The target is a xylose operon regulatory protein from Planctomycetota, possibly a single domain of it.

Target sequence: MGVVARQSTDILAGADPDVTEALLFIRRNAHRPISVSELLRQVPVSRRSLELRFRTLLERGIGEEIRRAHLERAKELLATSMLSVNEVAERSGFTSAPYFARFFRQATRMTPTDYRRQFYGSLQH

Its site includes helical residues Val36, Ser37, Arg47, Arg67, Tyr99, Arg102, Phe103 and Gln106, with loops at Pro33 to Ser35 and Thr95 to Ser96.

The starting minibinder, our first lead: MLSREEAREYREVMRRYPPGSPERRRALRELLRRVEADDERALALLMELQDENQEEVQAVMAEVEAQ

The predicted pose of the binder on its target:
Amino acid sequence: MGVVARQSTDILAGADPDVTEALLFIRRNAHRPISVSELLRQVPVSRRSLELRFRTLLERGIGEEIRRAHLERAKELLATSMLSVNEVAERSGFTSAPYFARFFRQATRMTPTDYRRQFYGSLQH
Amino acid sequence: MLSREEAREYREVMRRYPPGSPERRRALRELLRRVEADDERALALLMELQDENQEEVQAVMAEVEAQ
């Protein structure tokens, strides 16, 4: 059922219901910490099996995907609110504000404060 | 800045000792202090270790934050 050439890098993740459910769970819960154990209760396959499917289909591991989802939530909060950096960390699922700030800077090349300065209000009229 | 040799030593501790051991906790606490000192190589290693030891790394982060 492949349709277009872009699918050569878009491995059929949507055809794997366990990966699809895991991704949905991660997105839905990115506002709070997510453990792999908790995810595996939602998607009842072995950790090794799910990790392999993530690497095969998405080219990244489960932990990396969870961190990506938390990062995207943090970016959204910085662009749409004036919550403190500590509150942004908490509401985007990080358990450590110092770790969040450093991870954010390494991942985006901007501090959370600088990111807010550049992007706050970009989603308002 | 964290050297390759130091990074290898951290990985060896994680391989040699069981999860939750005092040796692993001490190593993770030390690595976290380097992350707090803006060592980008330490952060990269912490993320690598977290990918395989998520709950343990998160627990140590919480302990350091609670100090």

All structures and binding outcomes here are computed, not measured. Replacements are always in the binder, and the residues they contact are the target's.

Glu40, in binder helix 3, grazes target Arg105 and Gln106. With proline in its place, is binding better, worse or equivalent?

Prediction: Equivalent, so the lead stays. Proline only brushes Gln106, suggesting a peripheral position.

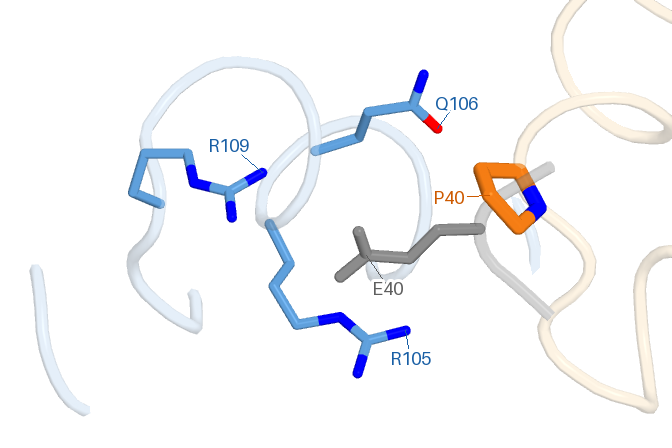
Proline in place of Glu40 near target Arg105 and Gln106, with the old side chain gray, the new orange and the target blue. The close-ups each come from a single predicted structure, whose polar contacts are dashed; the text goes by what most predictions agree on, which may be fewer bonds.

Binder Asp38, in a loop, forms salt bridges with target Arg102 and Arg105. Binder Asp51, in helix 3, bridges to Arg67 and makes a backbone hydrogen bond with Arg47, while Glu55 hydrogen-bonds to Ser37. Is it worth trying glutamate in place of Asp38, arginine for Glu40, phenylalanine for Asp51 and tyrosine for Glu55?

Prediction: Probably not; binding falls sharply, with no reliable placement. Removing three acids beside an arginine-rich surface may be costly.

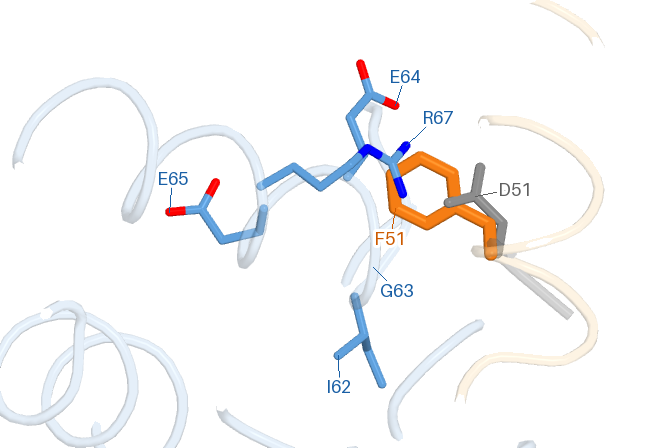
Phenylalanine for Asp51, overlaid on the earlier pose near target Gly63 and Arg67.

Binder Met47, in helix 3, rests on target Phe103. Can we order isoleucine in its place without losing binding?

Prediction: Yes, binding should improve greatly, and this becomes the current lead. Ile47 touches both Phe103 and Arg67. Its stiffer, branched side chain may fit more snugly between them.

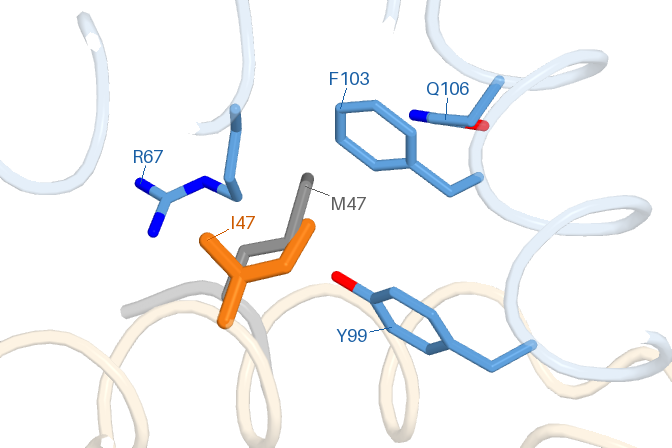
Isoleucine for Met47 near target Arg67 and Phe103.

Binder Glu36 contacts target Pro98 and Arg102, and Leu43 lies against Tyr99, Arg102 and Gln106. Any penalty from tyrosine in place of Glu36, glutamine for Leu43, arginine for Ile47 and tryptophan for Asp51?

Prediction: Yes, a heavy one, and no dependable pose emerges. Polar side chains probably suit the aromatic patch poorly, and binder Arg47 could repel target Arg67.

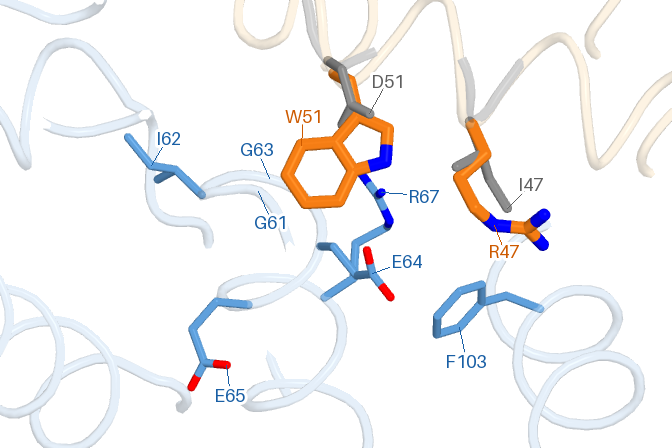
Tryptophan for Asp51 and arginine for Ile47, overlaid on the earlier pose near target Arg67 and Phe103.

In binder helix 4, Gln58 skims target Pro33, Ile34 and Thr95, and Met61 covers Ser96 and Tyr99. Should leucine in place of both, with serine for Glu40 and tryptophan for Asp51, bind worse than the current lead?

Prediction: Yes, far worse. The binder shifts, and Trp51 lies against target Pro33, Ile66, Arg67, His70 and Phe94. That packing may not repay the lost salt bridge, though other replacements could contribute.

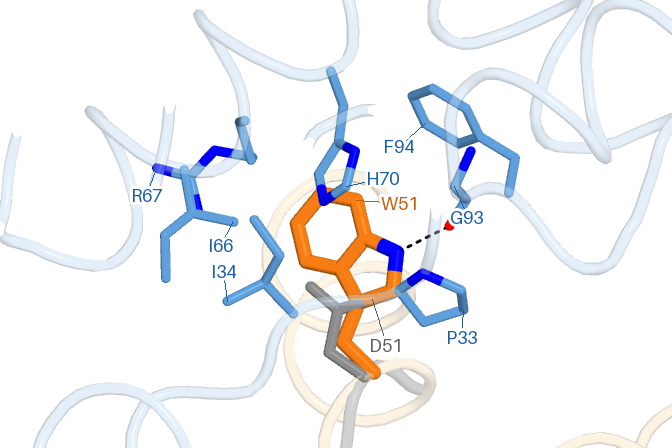
Tryptophan for Asp51 near target Arg67, His70 and Phe94, with the old binder overlaid on the new pose.

Binder Gln54 hydrogen-bonds to the backbone of target Ile34 and Val36, and Ala62 grazes Thr95. Take leucine in place of Gln54 and Ala62, methionine for Gln58 and histidine for Met61: better, worse or equivalent?

Prediction: Much worse, without a trustworthy pose. Leucine's side chain cannot hydrogen-bond to that backbone, one plausible cause.

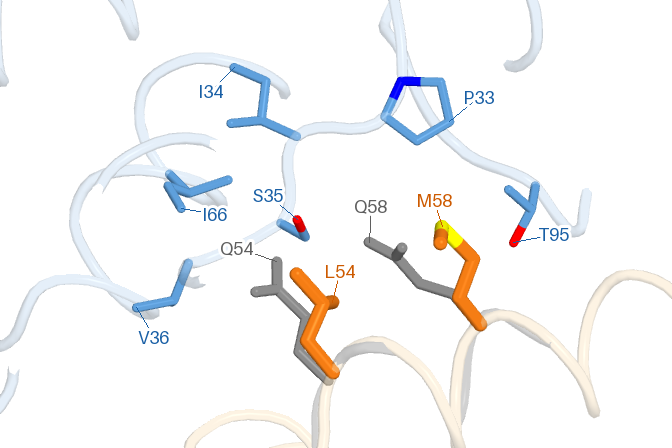
Leucine for Gln54 and methionine for Gln58, overlaid on the earlier pose near target Ile34 and Val36.

Binder Glu55 now only skims target Ser35 and Ser37. Is it worth putting phenylalanine there, with threonine in place of Asp38, leucine for Ile47 and isoleucine for Gln54?

Prediction: Probably not; binding drops steeply and the placement is uncertain. Again, nonpolar side chains face a stretch that seems to want hydrogen bonds.

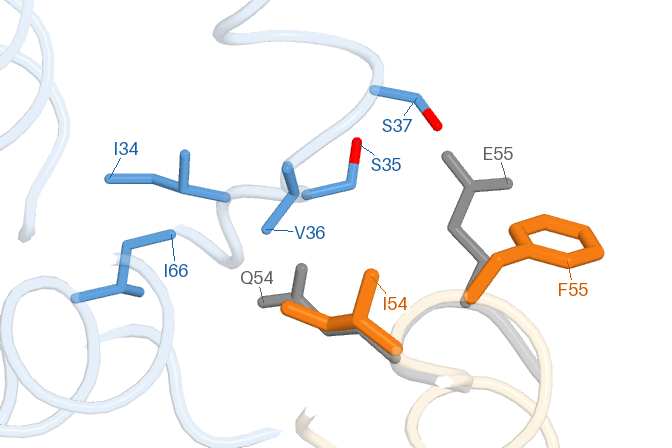
Isoleucine for Gln54 and phenylalanine for Glu55, overlaid on the earlier pose near target Ser35 and Ser37.

Binder Leu46 leans on target Tyr99, and Glu65 on Ser96. Can we safely order methionine in place of Leu46, serine for Gln54, asparagine for Gln58 and alanine for Glu65?

Prediction: Yes, binding should improve, and the variant becomes the current lead. Met46 keeps Tyr99, Ser54 keeps the bond to Val36, Asn58 grazes the nearby loop and Ala65 meets Thr95. Binder Leu32 and Val35 also reach Tyr99. Shorter side chains may seat helix 4 better, but no replacement is isolated.

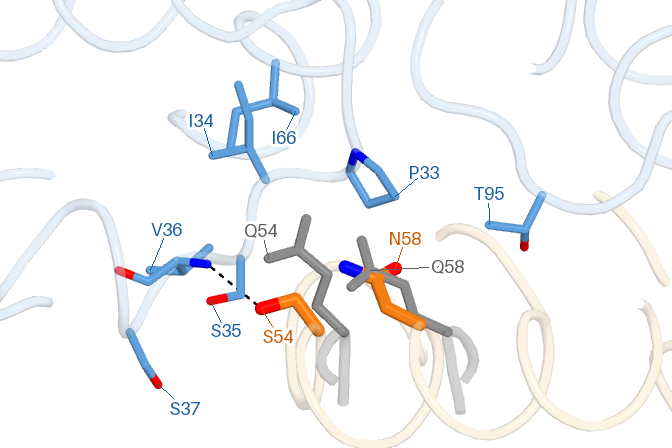
Serine for Gln54 and asparagine for Gln58 near target Ile34, Ser35 and Val36.

Binder Leu43 now touches target Tyr99 and Gln106, and Glu40 brushes Arg105. Any penalty from phenylalanine in place of both, tryptophan for Asp51 and leucine for Asn58?

Prediction: Yes, a severe one, with no credible pose. Three large rings may crowd the interface, and the salt bridge to target Arg67 is forfeited.

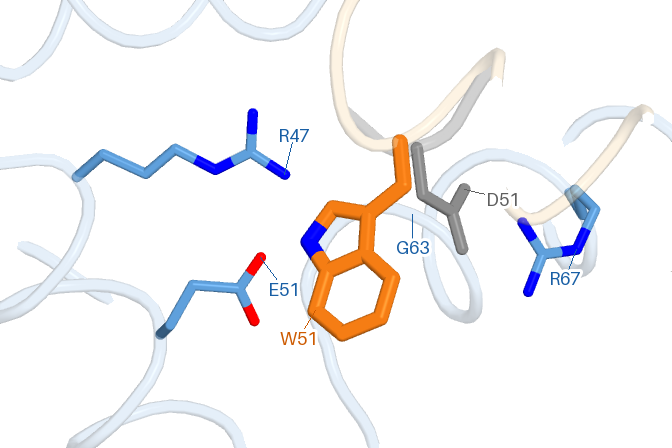
Tryptophan for Asp51, overlaid on the earlier pose near target Arg47 and Arg67.

Binder Asp38 still pairs with target Arg102 and Arg105. Should tyrosine in its place, alone, weaken binding?

Prediction: Yes, greatly. Tyr38 lies on Arg102 without either salt bridge, and binder Glu36 loses its hydrogen bonds to Ser96 and Arg102. A bulky ring here may unsettle the adjoining helix.

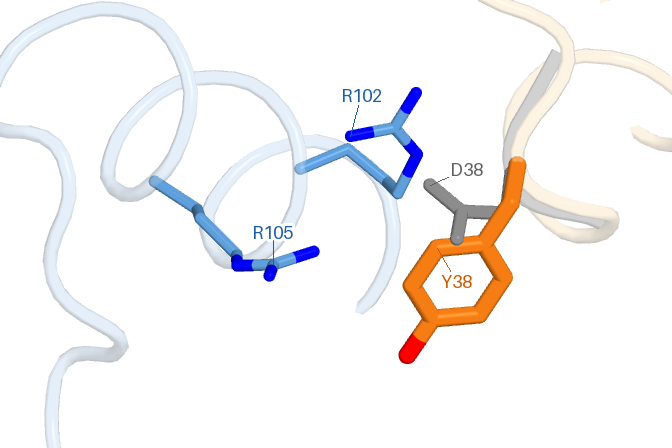
Tyrosine for Asp38 near target Arg102 and Arg105.

Binder Leu32 and Met61 both press on target Tyr99. Consider valine in place of Leu32 and Ala62, leucine for Glu40 and glycine for Met61: better, worse or equivalent?

Prediction: Far worse, with no settled pose. Trimming two partners of Tyr99 probably weakens packing, and glycine may loosen helix 4.

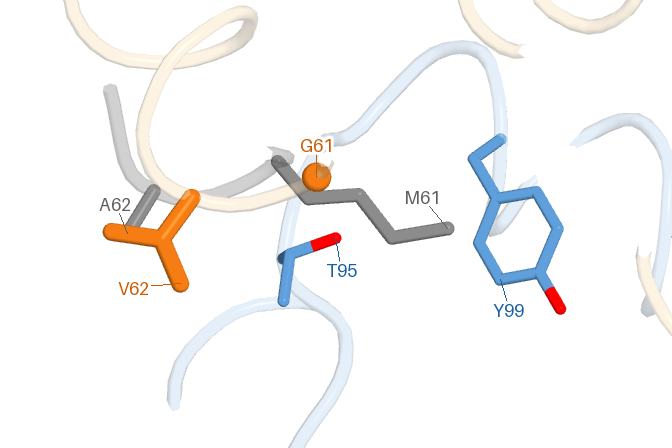
Glycine for Met61 and valine for Ala62 near target Thr95 and Tyr99.

Binder Glu52 just reaches target Arg47, and Ile47 sits against Arg67 and Phe103. Is valine in place of Glu52 worthwhile, with methionine for Leu43, leucine for Ile47 and histidine for Glu55?

Prediction: Probably not; binding falls a long way and the pose is unreliable. Altered packing shapes or the two lost acids could be responsible.

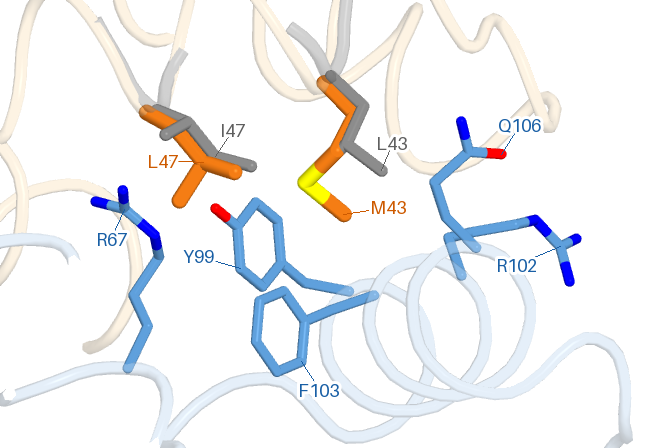
Methionine for Leu43 and leucine for Ile47, overlaid on the earlier pose near target Tyr99 and Phe103.

Binder Val35, in helix 2, touches target Tyr99 and Arg102, and Ala65 touches Thr95. Can we order leucine in place of Val35 and Asp38, arginine for Leu43 and valine for Ala65 without worry?

Prediction: No, binding likely drops sharply, and no convincing pose appears. Binder Arg43 would bring positive charge close to target Arg102, perhaps repelling it.

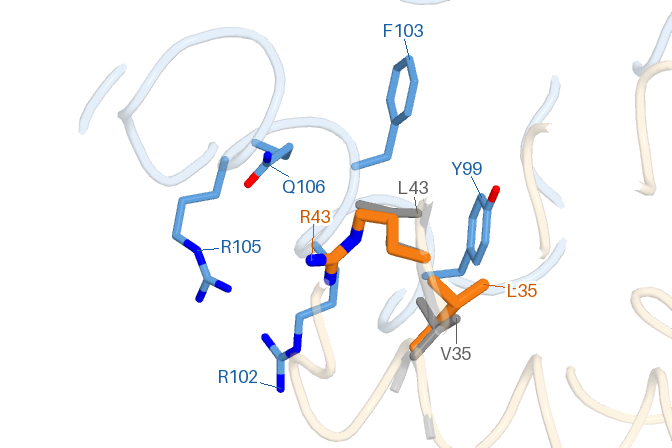
Arginine for Leu43 and leucine for Val35, overlaid on the earlier pose near target Tyr99 and Arg102.

Any penalty from just leucine in place of Glu52, which has only that faint contact with target Arg47?

Prediction: Yes, a large one. Leucine grazes Arg47 too, so contacts do not explain it. Longer-range attraction between the acid and the target's arginines may matter.

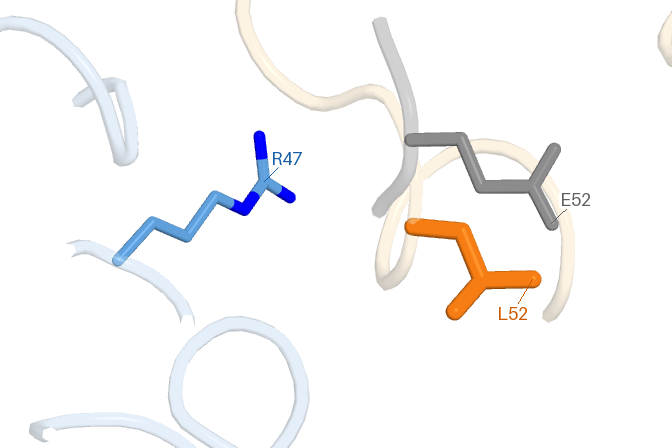
Leucine for Glu52 near target Arg47.

Return to binder Asp38, with its two salt bridges, and Leu43, on target Tyr99 and Gln106. Should serine in place of Asp38 and phenylalanine for Leu43 bind worse?

Prediction: Yes, much worse. Ser38 hardly reaches Arg102. Phe43 adds Arg102 and Phe103, but binder Leu32 and Val35 leave Tyr99, so the ring may be pushing helix 2 away.

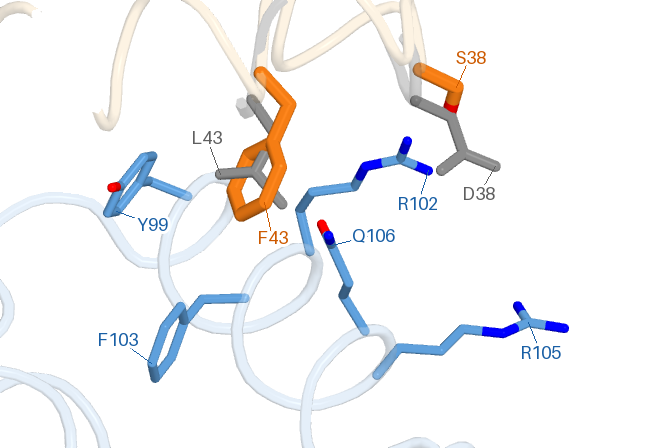
Phenylalanine for Leu43 and serine for Asp38 near target Tyr99, Arg102 and Phe103.

Binder Ser54 touches target Ser35 and bonds to the Val36 backbone. With asparagine in its place and tyrosine for Asp38, is binding better, worse or equivalent?

Prediction: Far worse. Asn54 bonds to both Ile34 and Val36, yet binder helix 2 loses contacts with Tyr99 and Ser96. Tyr38 was costly alone, so asparagine need not be at fault.

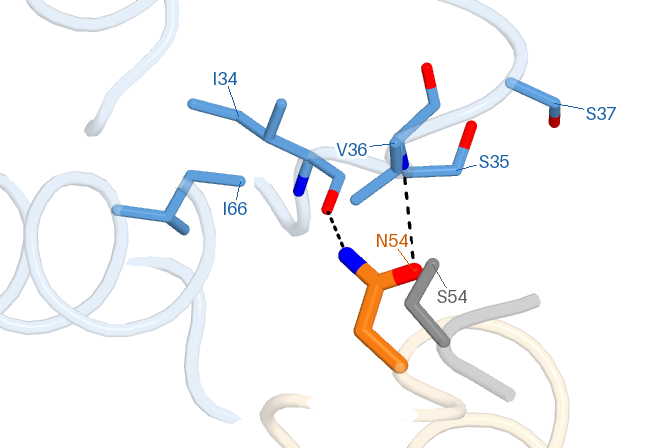
Asparagine for Ser54 near target Ile34 and Val36.

Binder Val35 and Asp38 both lie against target Arg102. Is alanine in place of Val35, with glycine for Asp38, worth it?

Prediction: Probably, yes; binding improves, and this becomes the current lead. Ala35 keeps Tyr99, Gly38 scarcely touches Arg102, and binder Glu55 regains its bond to Ser37. The loop's salt bridges are therefore dispensable in this pairing. Less bulk may let the binder settle better, though neither replacement is tested alone.

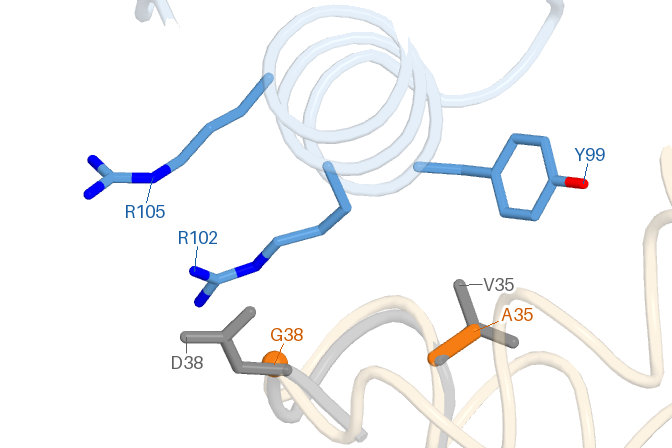
Alanine for Val35 and glycine for Asp38 near target Tyr99 and Arg102.

Binder Leu43 now spans target Tyr99, Arg102, Phe103 and Gln106. Can we order isoleucine in its place, valine for Ala35, aspartate for Ser54 and glycine for Glu55 without losing binding?

Prediction: No, binding likely falls steeply, with no secure pose. Aspartate may pair poorly with the target backbone, and glycine cannot keep the side-chain bond to Ser37.

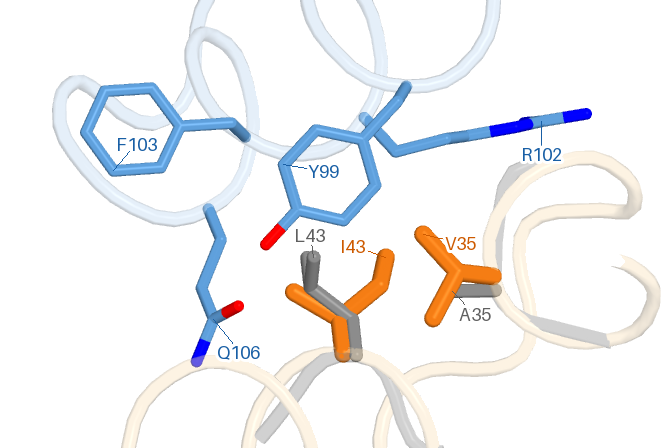
Isoleucine for Leu43 and valine for Ala35, overlaid on the earlier pose near target Tyr99 and Arg102.

The best design carries Ala35, Gly38, Met46, Ile47, Ser54, Asn58 and Ala65, and is predicted to bind far better than the start: MLSREEAREYREVMRRYPPGSPERRRALRELLRRAEAGDERALALMIELQDENSEEVNAVMAEVAAQ

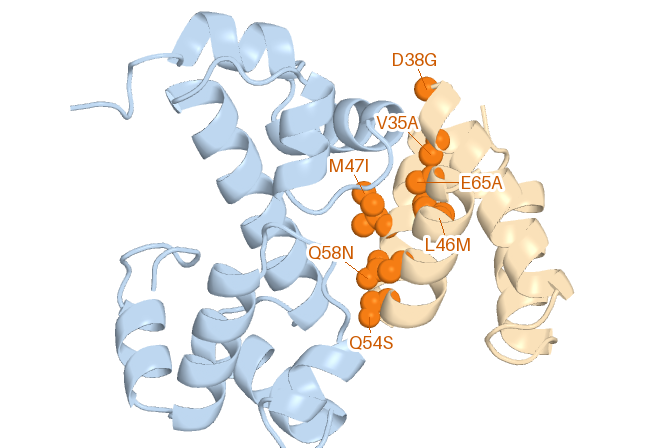
The final complex, with the target pale blue, the binder pale orange and changed side chains as orange spheres.

So what does this target want? The predictions favor nonpolar packing around target Tyr99 and Phe103, from binder Leu32, Ala35, Leu43, Met46, Met61 and especially Ile47, the one replacement that helps on its own. They favor keeping binder Asp51 against target Arg67, Glu52 near Arg47, and Glu36 bonded to Ser96 and Arg102. Along target Ile34 to Ser37, they favor polar partners: binder Ser54, Glu55 and Asn58. Small residues at binder positions 35, 38 and 65 accompany predicted gains, though only in combinations.

The predictions disfavor tyrosine at binder position 38 and leucine at 52. With less certainty, since those replacements come in groups, they also disfavor large rings at 43 or 51, arginine at 43 or 47, and nonpolar side chains at 54.